Side-chain changes in an antibody against a Rubritalea S1-like domain

The target was an S1-like domain-containing protein from Rubritalea, possibly just one domain of it. Its site combined the N-terminal stretch with nearby strands and loops. The binder was an antibody Fv, with VH and VL each numbered sequentially rather than by an antibody scheme. All structures and binding outcomes here came from computation, not experiment.

Target sequence: MKDAPIRTTATITAKRDDGETFIVTLPNGKTSLGHSQIKHKDYRDSLEIGDTVTVEMTPFDFEKARIIPTPAE

Starting Fv: VH: QVQLPESGPRLVKPSETLSLTCSVSGESISNSFQYWTWIRQHPGKGLEWIGNIYYSGDADYSPSLKTRLTISIDTSKNQFYLRLNSATAADTAVYYCARLGVIFDPDRGIFVMINVWGQGTTVTVSS VL: DIVMTQSPLSLPVTPGEPASISCRSSQSLLRSDGNNYLDWYLQKPGQSPQLLIYLASNRASGVPDRFSGSGSGTYFTLKISRVEAEDVGVYYCMQDFQTPLTFGQGTKVEIK

At the outset, CDR-H1 and CDR-H2 met the target's D3 to T8 stretch, CDR-H3 reached across I6, P27, N28, K30, M57, F60 and F62, and VL touched F60. Each step was compared with the working design, the best so far, and replacements carried forward only where stated.

1. VH L100F, in CDR-H3, lowered predicted affinity. The leucine had made no steady target contact, and with phenylalanine the complex could not be modelled confidently. The larger ring may have disturbed the loop's support within the antibody.

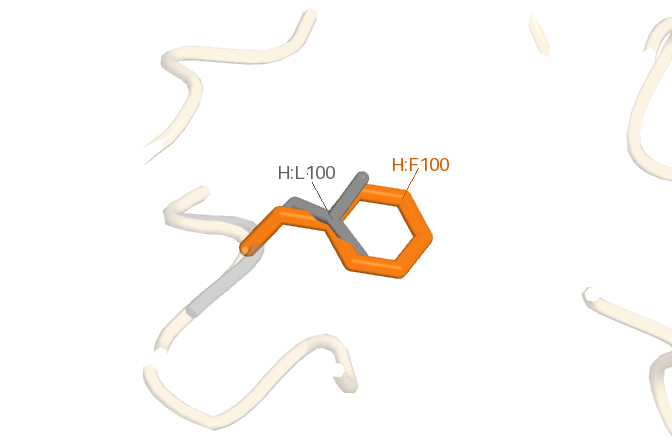
VH L100F overlaid on the earlier pose, with no target residue near enough to draw; close-ups show old side chains in gray, new ones in orange and target residues in blue. Only one of the repeated predictions is pictured each time, with dashes for its possible hydrogen bonds; the text counts only contacts that most of the models share.

2. With VH P106K, in CDR-H3, predicted affinity was essentially unchanged. Proline and lysine both hydrogen-bonded to target K30 through the backbone, which probably explained why such different side chains were interchangeable. Proline stayed.

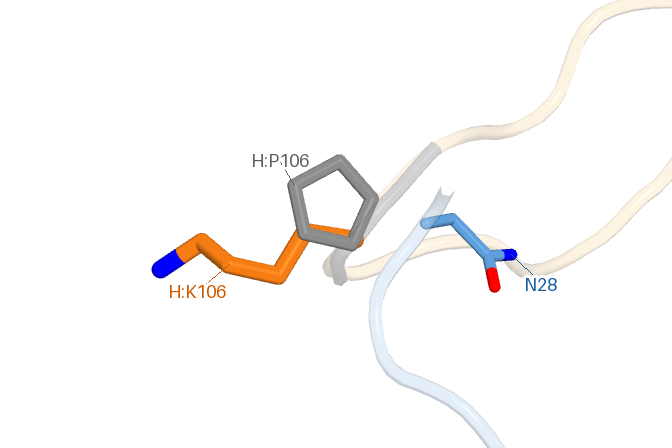
VH P106K beside target N28.

3. Predicted affinity was lower after VH D60E, in CDR-H2. The aspartate had packed against target D3 and A4 and hydrogen-bonded to the A4 backbone, despite sharing D3's negative charge. The variant had no reliable pose. Glutamate's extra methylene may have spoiled the bond's geometry without relieving the repulsion.

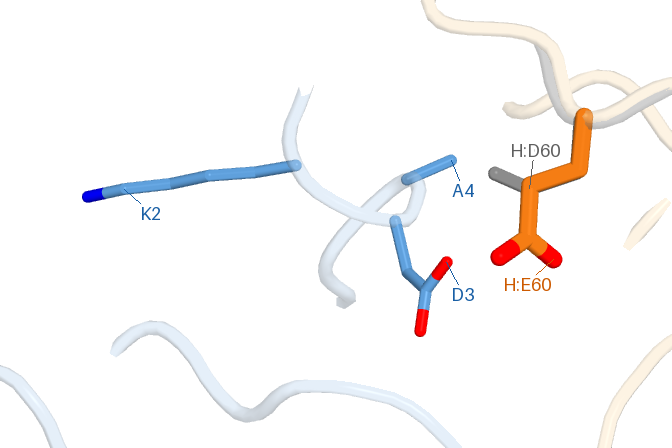
VH D60E overlaid on the earlier pose, near target K2, D3 and A4.

4. VH F104M in CDR-H3 and VL T99L in CDR-L3 together gave much higher predicted affinity. The phenylalanine had lain against target I6, P27, N28 and M57, whereas methionine met T8, P27 and N28. Leucine kept threonine's contact with target F60 and added D3. Meanwhile VH F33 gained target I6, VH V112 moved from F60 to P59, and VH V102 left F62. Flexible methionine and the more hydrophobic leucine plausibly fitted better, though their contributions could not be separated. Both entered the working design.

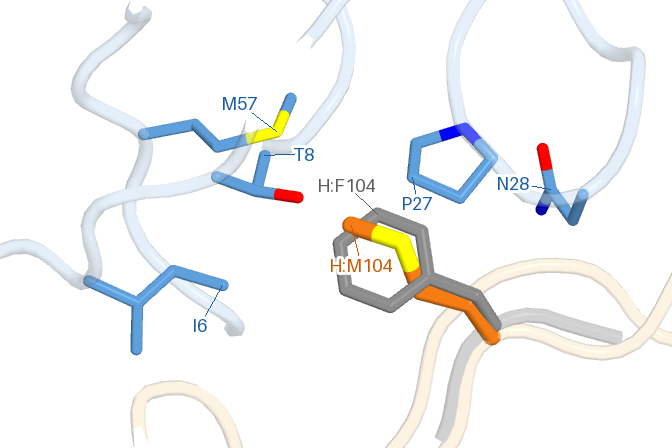
VH F104M with target I6, T8, P27, N28 and M57.

5. Pairing VH S32Y in CDR-H1 with VL L99Y left predicted affinity lower. Like their predecessors, VH Y32 only grazed target I6 and R7, and VL Y99 rested on D3 and F60. Elsewhere, VH Y54 gained target P5 and VH V102 regained F62, but VH V112 lost P59 and VL S32 lost a hydrogen bond to E63. The rings seemed to shift the interface without finding new partners themselves.

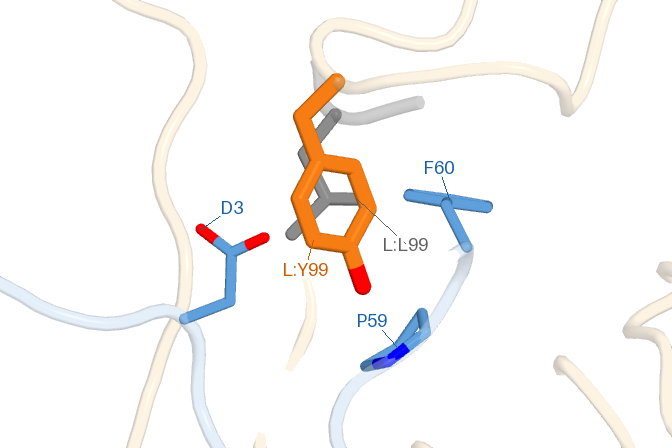
VL L99Y with target D3, P59 and F60.

6. VH G109D, in CDR-H3, made predicted affinity much lower. Glycine had only brushed target N28 and K30, and the aspartate variant could not be placed with confidence. Its bulk or charge may have been hard to accommodate in the loop.

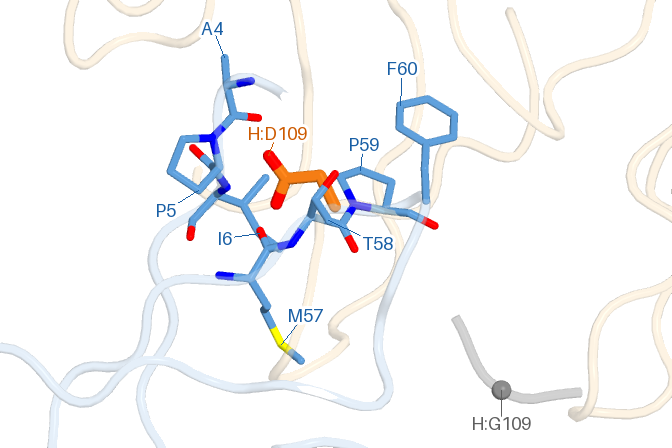
VH G109D overlaid on the earlier pose, with target residues including I6, M57, P59 and F60.

7. For VH Y54E in CDR-H2 with VL L99F, predicted affinity was much lower. The tyrosine had packed against target I6 and hydrogen-bonded to the R7 backbone, while the leucine had touched D3 and F60. No dependable pose emerged. Putting a charge in place of the ring beside hydrophobic I6 was a plausible cause, but the phenylalanine could also have contributed.

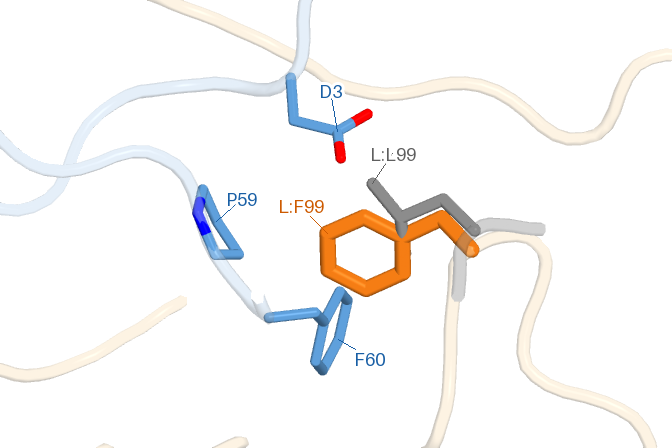
VL L99F with target D3, P59 and F60.

8. The combination of VH Y35K in CDR-H1 and VH A59L in CDR-H2 yielded much lower predicted affinity. Y35 had hydrogen-bonded to the target's A4 backbone and nestled against A4, I6 and P59, whereas VH A59 had scarcely reached A4. The variant's pose was uncertain. Lysine probably could not reproduce tyrosine's broad packing, although the leucine's effect was not isolated.

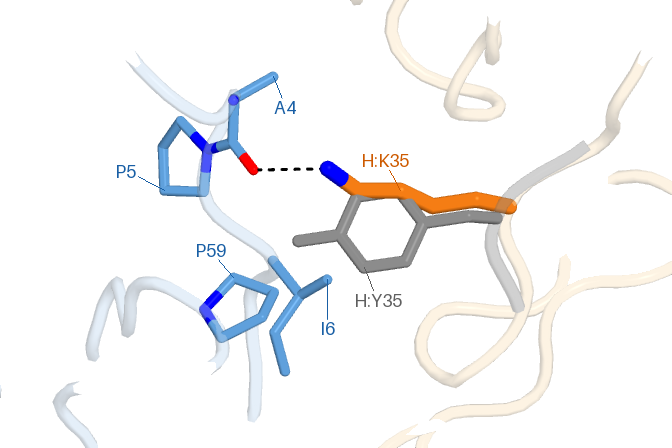
VH Y35K with target A4, P5, I6 and P59.

9. VH S32T together with VH V102I, in CDR-H3, sharply lowered predicted affinity. Threonine still skimmed target I6 and R7, and isoleucine packed against I6 as valine had. However, VH F33 lost target I6 and VH V112 lost P59. An added methyl group at either position might have displaced neighbors, but the contacts did not fully explain so large a drop.

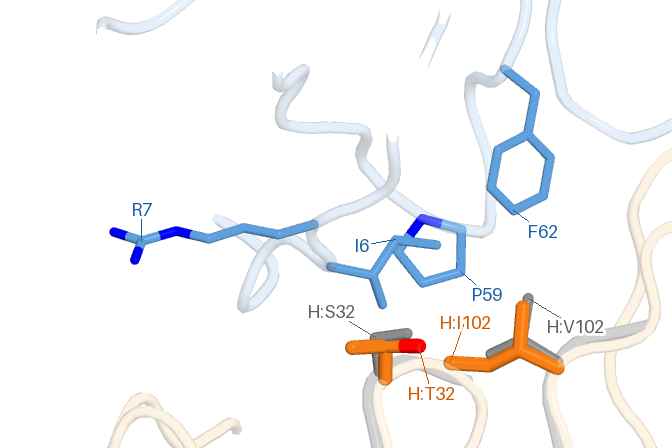
VH V102I and VH S32T with target I6, R7, P59 and F62.

10. Predicted affinity fell with VH I110T, in CDR-H3. Isoleucine had covered target M57 and F62; threonine kept F62, lost M57 and hydrogen-bonded to N28. VH D105 lost its own backbone bond to N28, VH V112 slid from target P59 to F60, and VH V102 picked up F62. Exchanging one hydrogen bond for another apparently did not repay the lost hydrophobic packing.

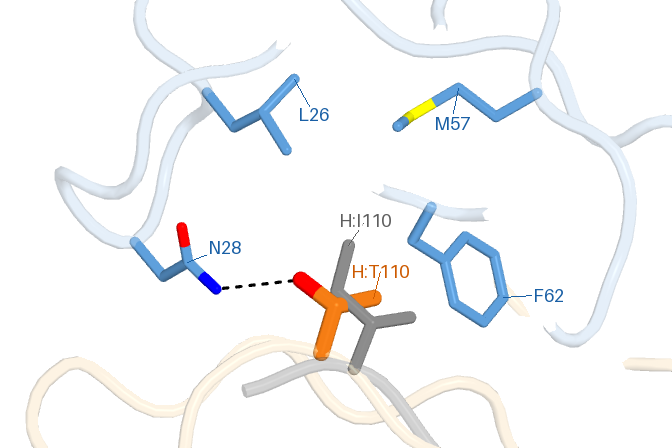
VH I110T with target L26, N28, M57 and F62.

11. VL L101P, in CDR-L3, resulted in much lower predicted affinity. Leucine had leaned on target F60, but proline made no steady contact, and VH V112's new contact with F60 did not compensate. Proline likely lacked the reach and may also have reshaped the loop.

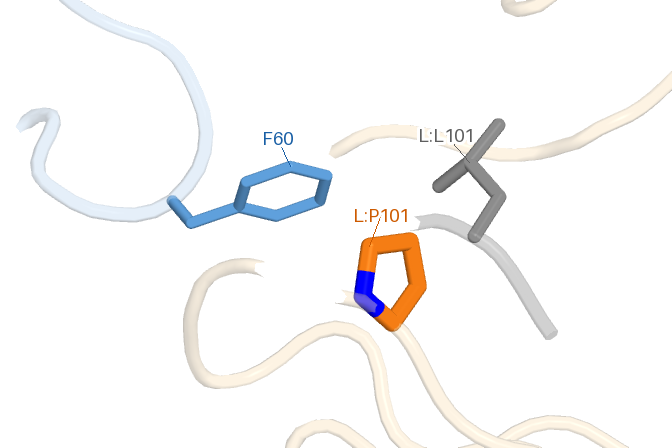
VL L101P beside target F60.

12. With VH D58S, in CDR-H2, predicted affinity was higher. Serine packed against target A4 as aspartate had, while VH V112 gained F60 and VL R31 gained F62. Removing a charge near the target's acidic D3 may have eased repulsion or reduced the cost of shedding water. The working design took on this replacement.

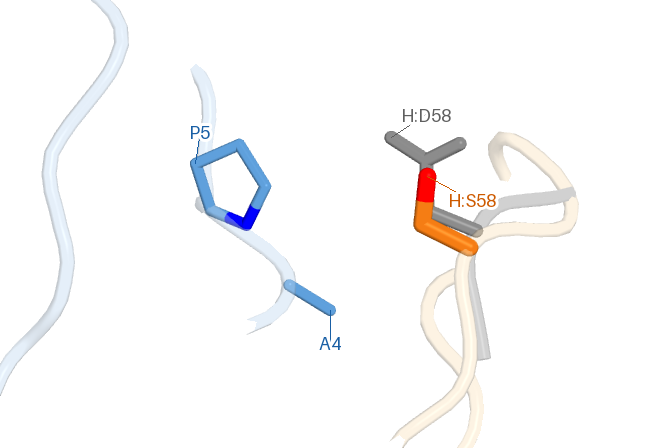
VH D58S with target A4 and P5.

13. VH Y35D combined with VH A59P gave much lower predicted affinity. The antibody adopted a different pose. Tyrosine's contacts with target A4, I6 and P59 were gone, and aspartate instead formed a salt bridge with target K64 while pressing against like-charged D61. Proline lost alanine's faint touch on A4. Either replacement could have driven the move, and the salt bridge did not offset it.

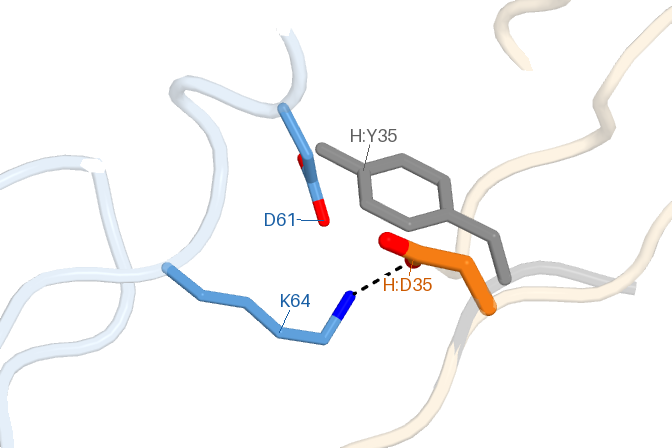
VH Y35D with target D61 and K64, the old binder overlaid on the new pose.

14. Predicted affinity was much lower for VH Y35M alone. Methionine retained target P59 but lost tyrosine's packing on A4 and I6 and its bond to the A4 backbone. VH Y54 also lost its bond to target R7, and VH S58 left A4. New packing elsewhere on target L26, P59 and F62, and less proximity between VH D60 and target D3, did not make up the difference. Hydrophobicity alone seemed insufficient here.

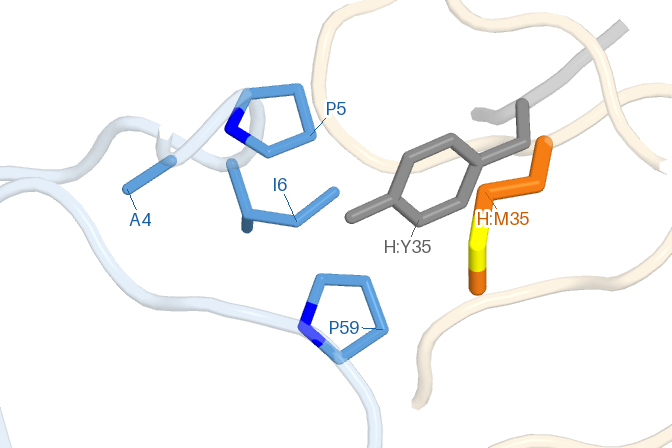
VH Y35M with target A4, P5, I6 and P59.

15. VH G109L with VL D33S, in CDR-L1, left predicted affinity much lower. Glycine had sat at the fringe of target N28 and K30, and the aspartate had packed against F62. The variant could not be confidently positioned. Leucine may have crowded CDR-H3, though the VL replacement might have mattered too.

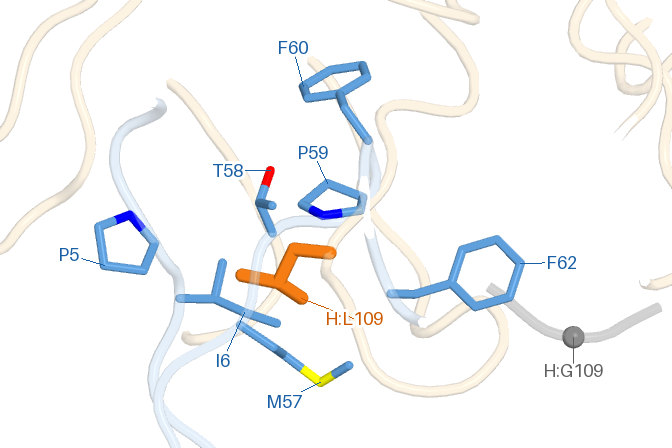
VH G109L overlaid on the earlier pose, with target residues including M57, P59, F60 and F62.

16. After VH Y35R, predicted affinity was much lower. No trustworthy pose remained to show whether arginine could take over tyrosine's contacts with target A4, I6 and P59. As with the other replacements here, the missing ring and hydroxyl offered a likely explanation, and a positive charge was poorly suited to this nonpolar patch.

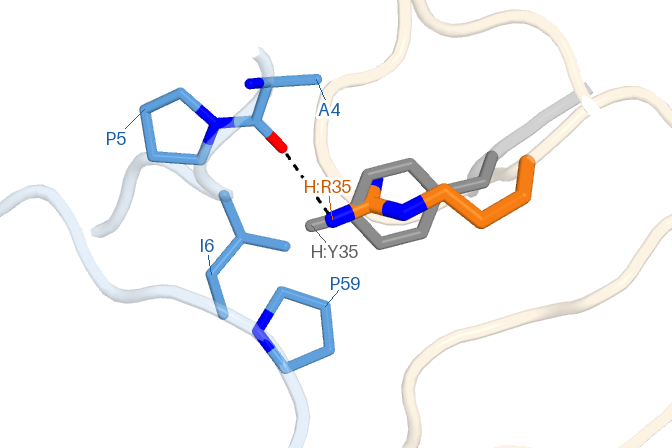
VH Y35R with target A4, P5, I6 and P59.

17. VH G109S raised predicted affinity. Where glycine had hardly touched target N28 and K30, serine made a backbone hydrogen bond to N28. VH R108 now packed against target G29 and hydrogen-bonded to its backbone, and VH M104 reached L26, although VH P106 lost its bond to K30. A small neutral side chain may have settled the loop where aspartate or leucine would not fit. This replacement was kept.

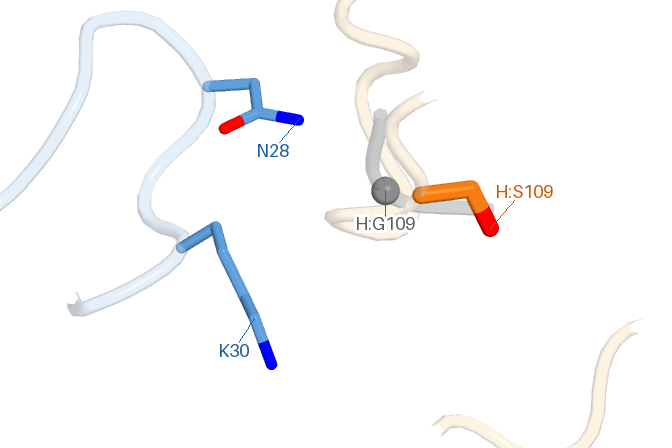
VH G109S with target N28 and K30.

The best design overall carried VH D58S, F104M and G109S with VL T99L. Its modelled interface was confident, and its predicted affinity was much higher than that of the starting Fv.

Final Fv: VH: QVQLPESGPRLVKPSETLSLTCSVSGESISNSFQYWTWIRQHPGKGLEWIGNIYYSGSADYSPSLKTRLTISIDTSKNQFYLRLNSATAADTAVYYCARLGVIMDPDRSIFVMINVWGQGTTVTVSS VL: DIVMTQSPLSLPVTPGEPASISCRSSQSLLRSDGNNYLDWYLQKPGQSPQLLIYLASNRASGVPDRFSGSGSGTYFTLKISRVEAEDVGVYYCMQDFQLPLTFGQGTKVEIK

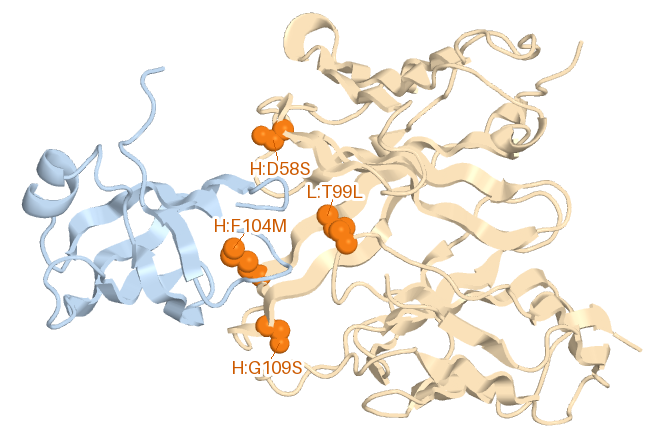
The final complex, with the target in pale blue, the binder in pale orange and side chains differing from the start as orange spheres.

Against the target's N-terminal stretch, the predictions favored aromatic side chains that could both pack and hydrogen-bond: VH Y35 most clearly, and VH Y54 on less direct evidence. Nearby, they preferred neutral serine at VH 58 and aspartate over glutamate at VH 60. Around target M57, P59, F60 and F62, they favored aliphatic packing from VH I110 and VL L101, accompanied by VH V102 and V112. VH M104 and VL L99 were favored as a pair. At the target's N28 turn, backbone hydrogen bonds and a small serine at VH 109 fared best.

The predictions argued against replacing VH Y35, putting aspartate at VH 109, making VH 110 polar, placing proline at VL 101 or enlarging VH L100. Added bulk at VH 32, 102 and 109 or VL 99 also fared poorly, but only in paired replacements, so those cautions were less certain.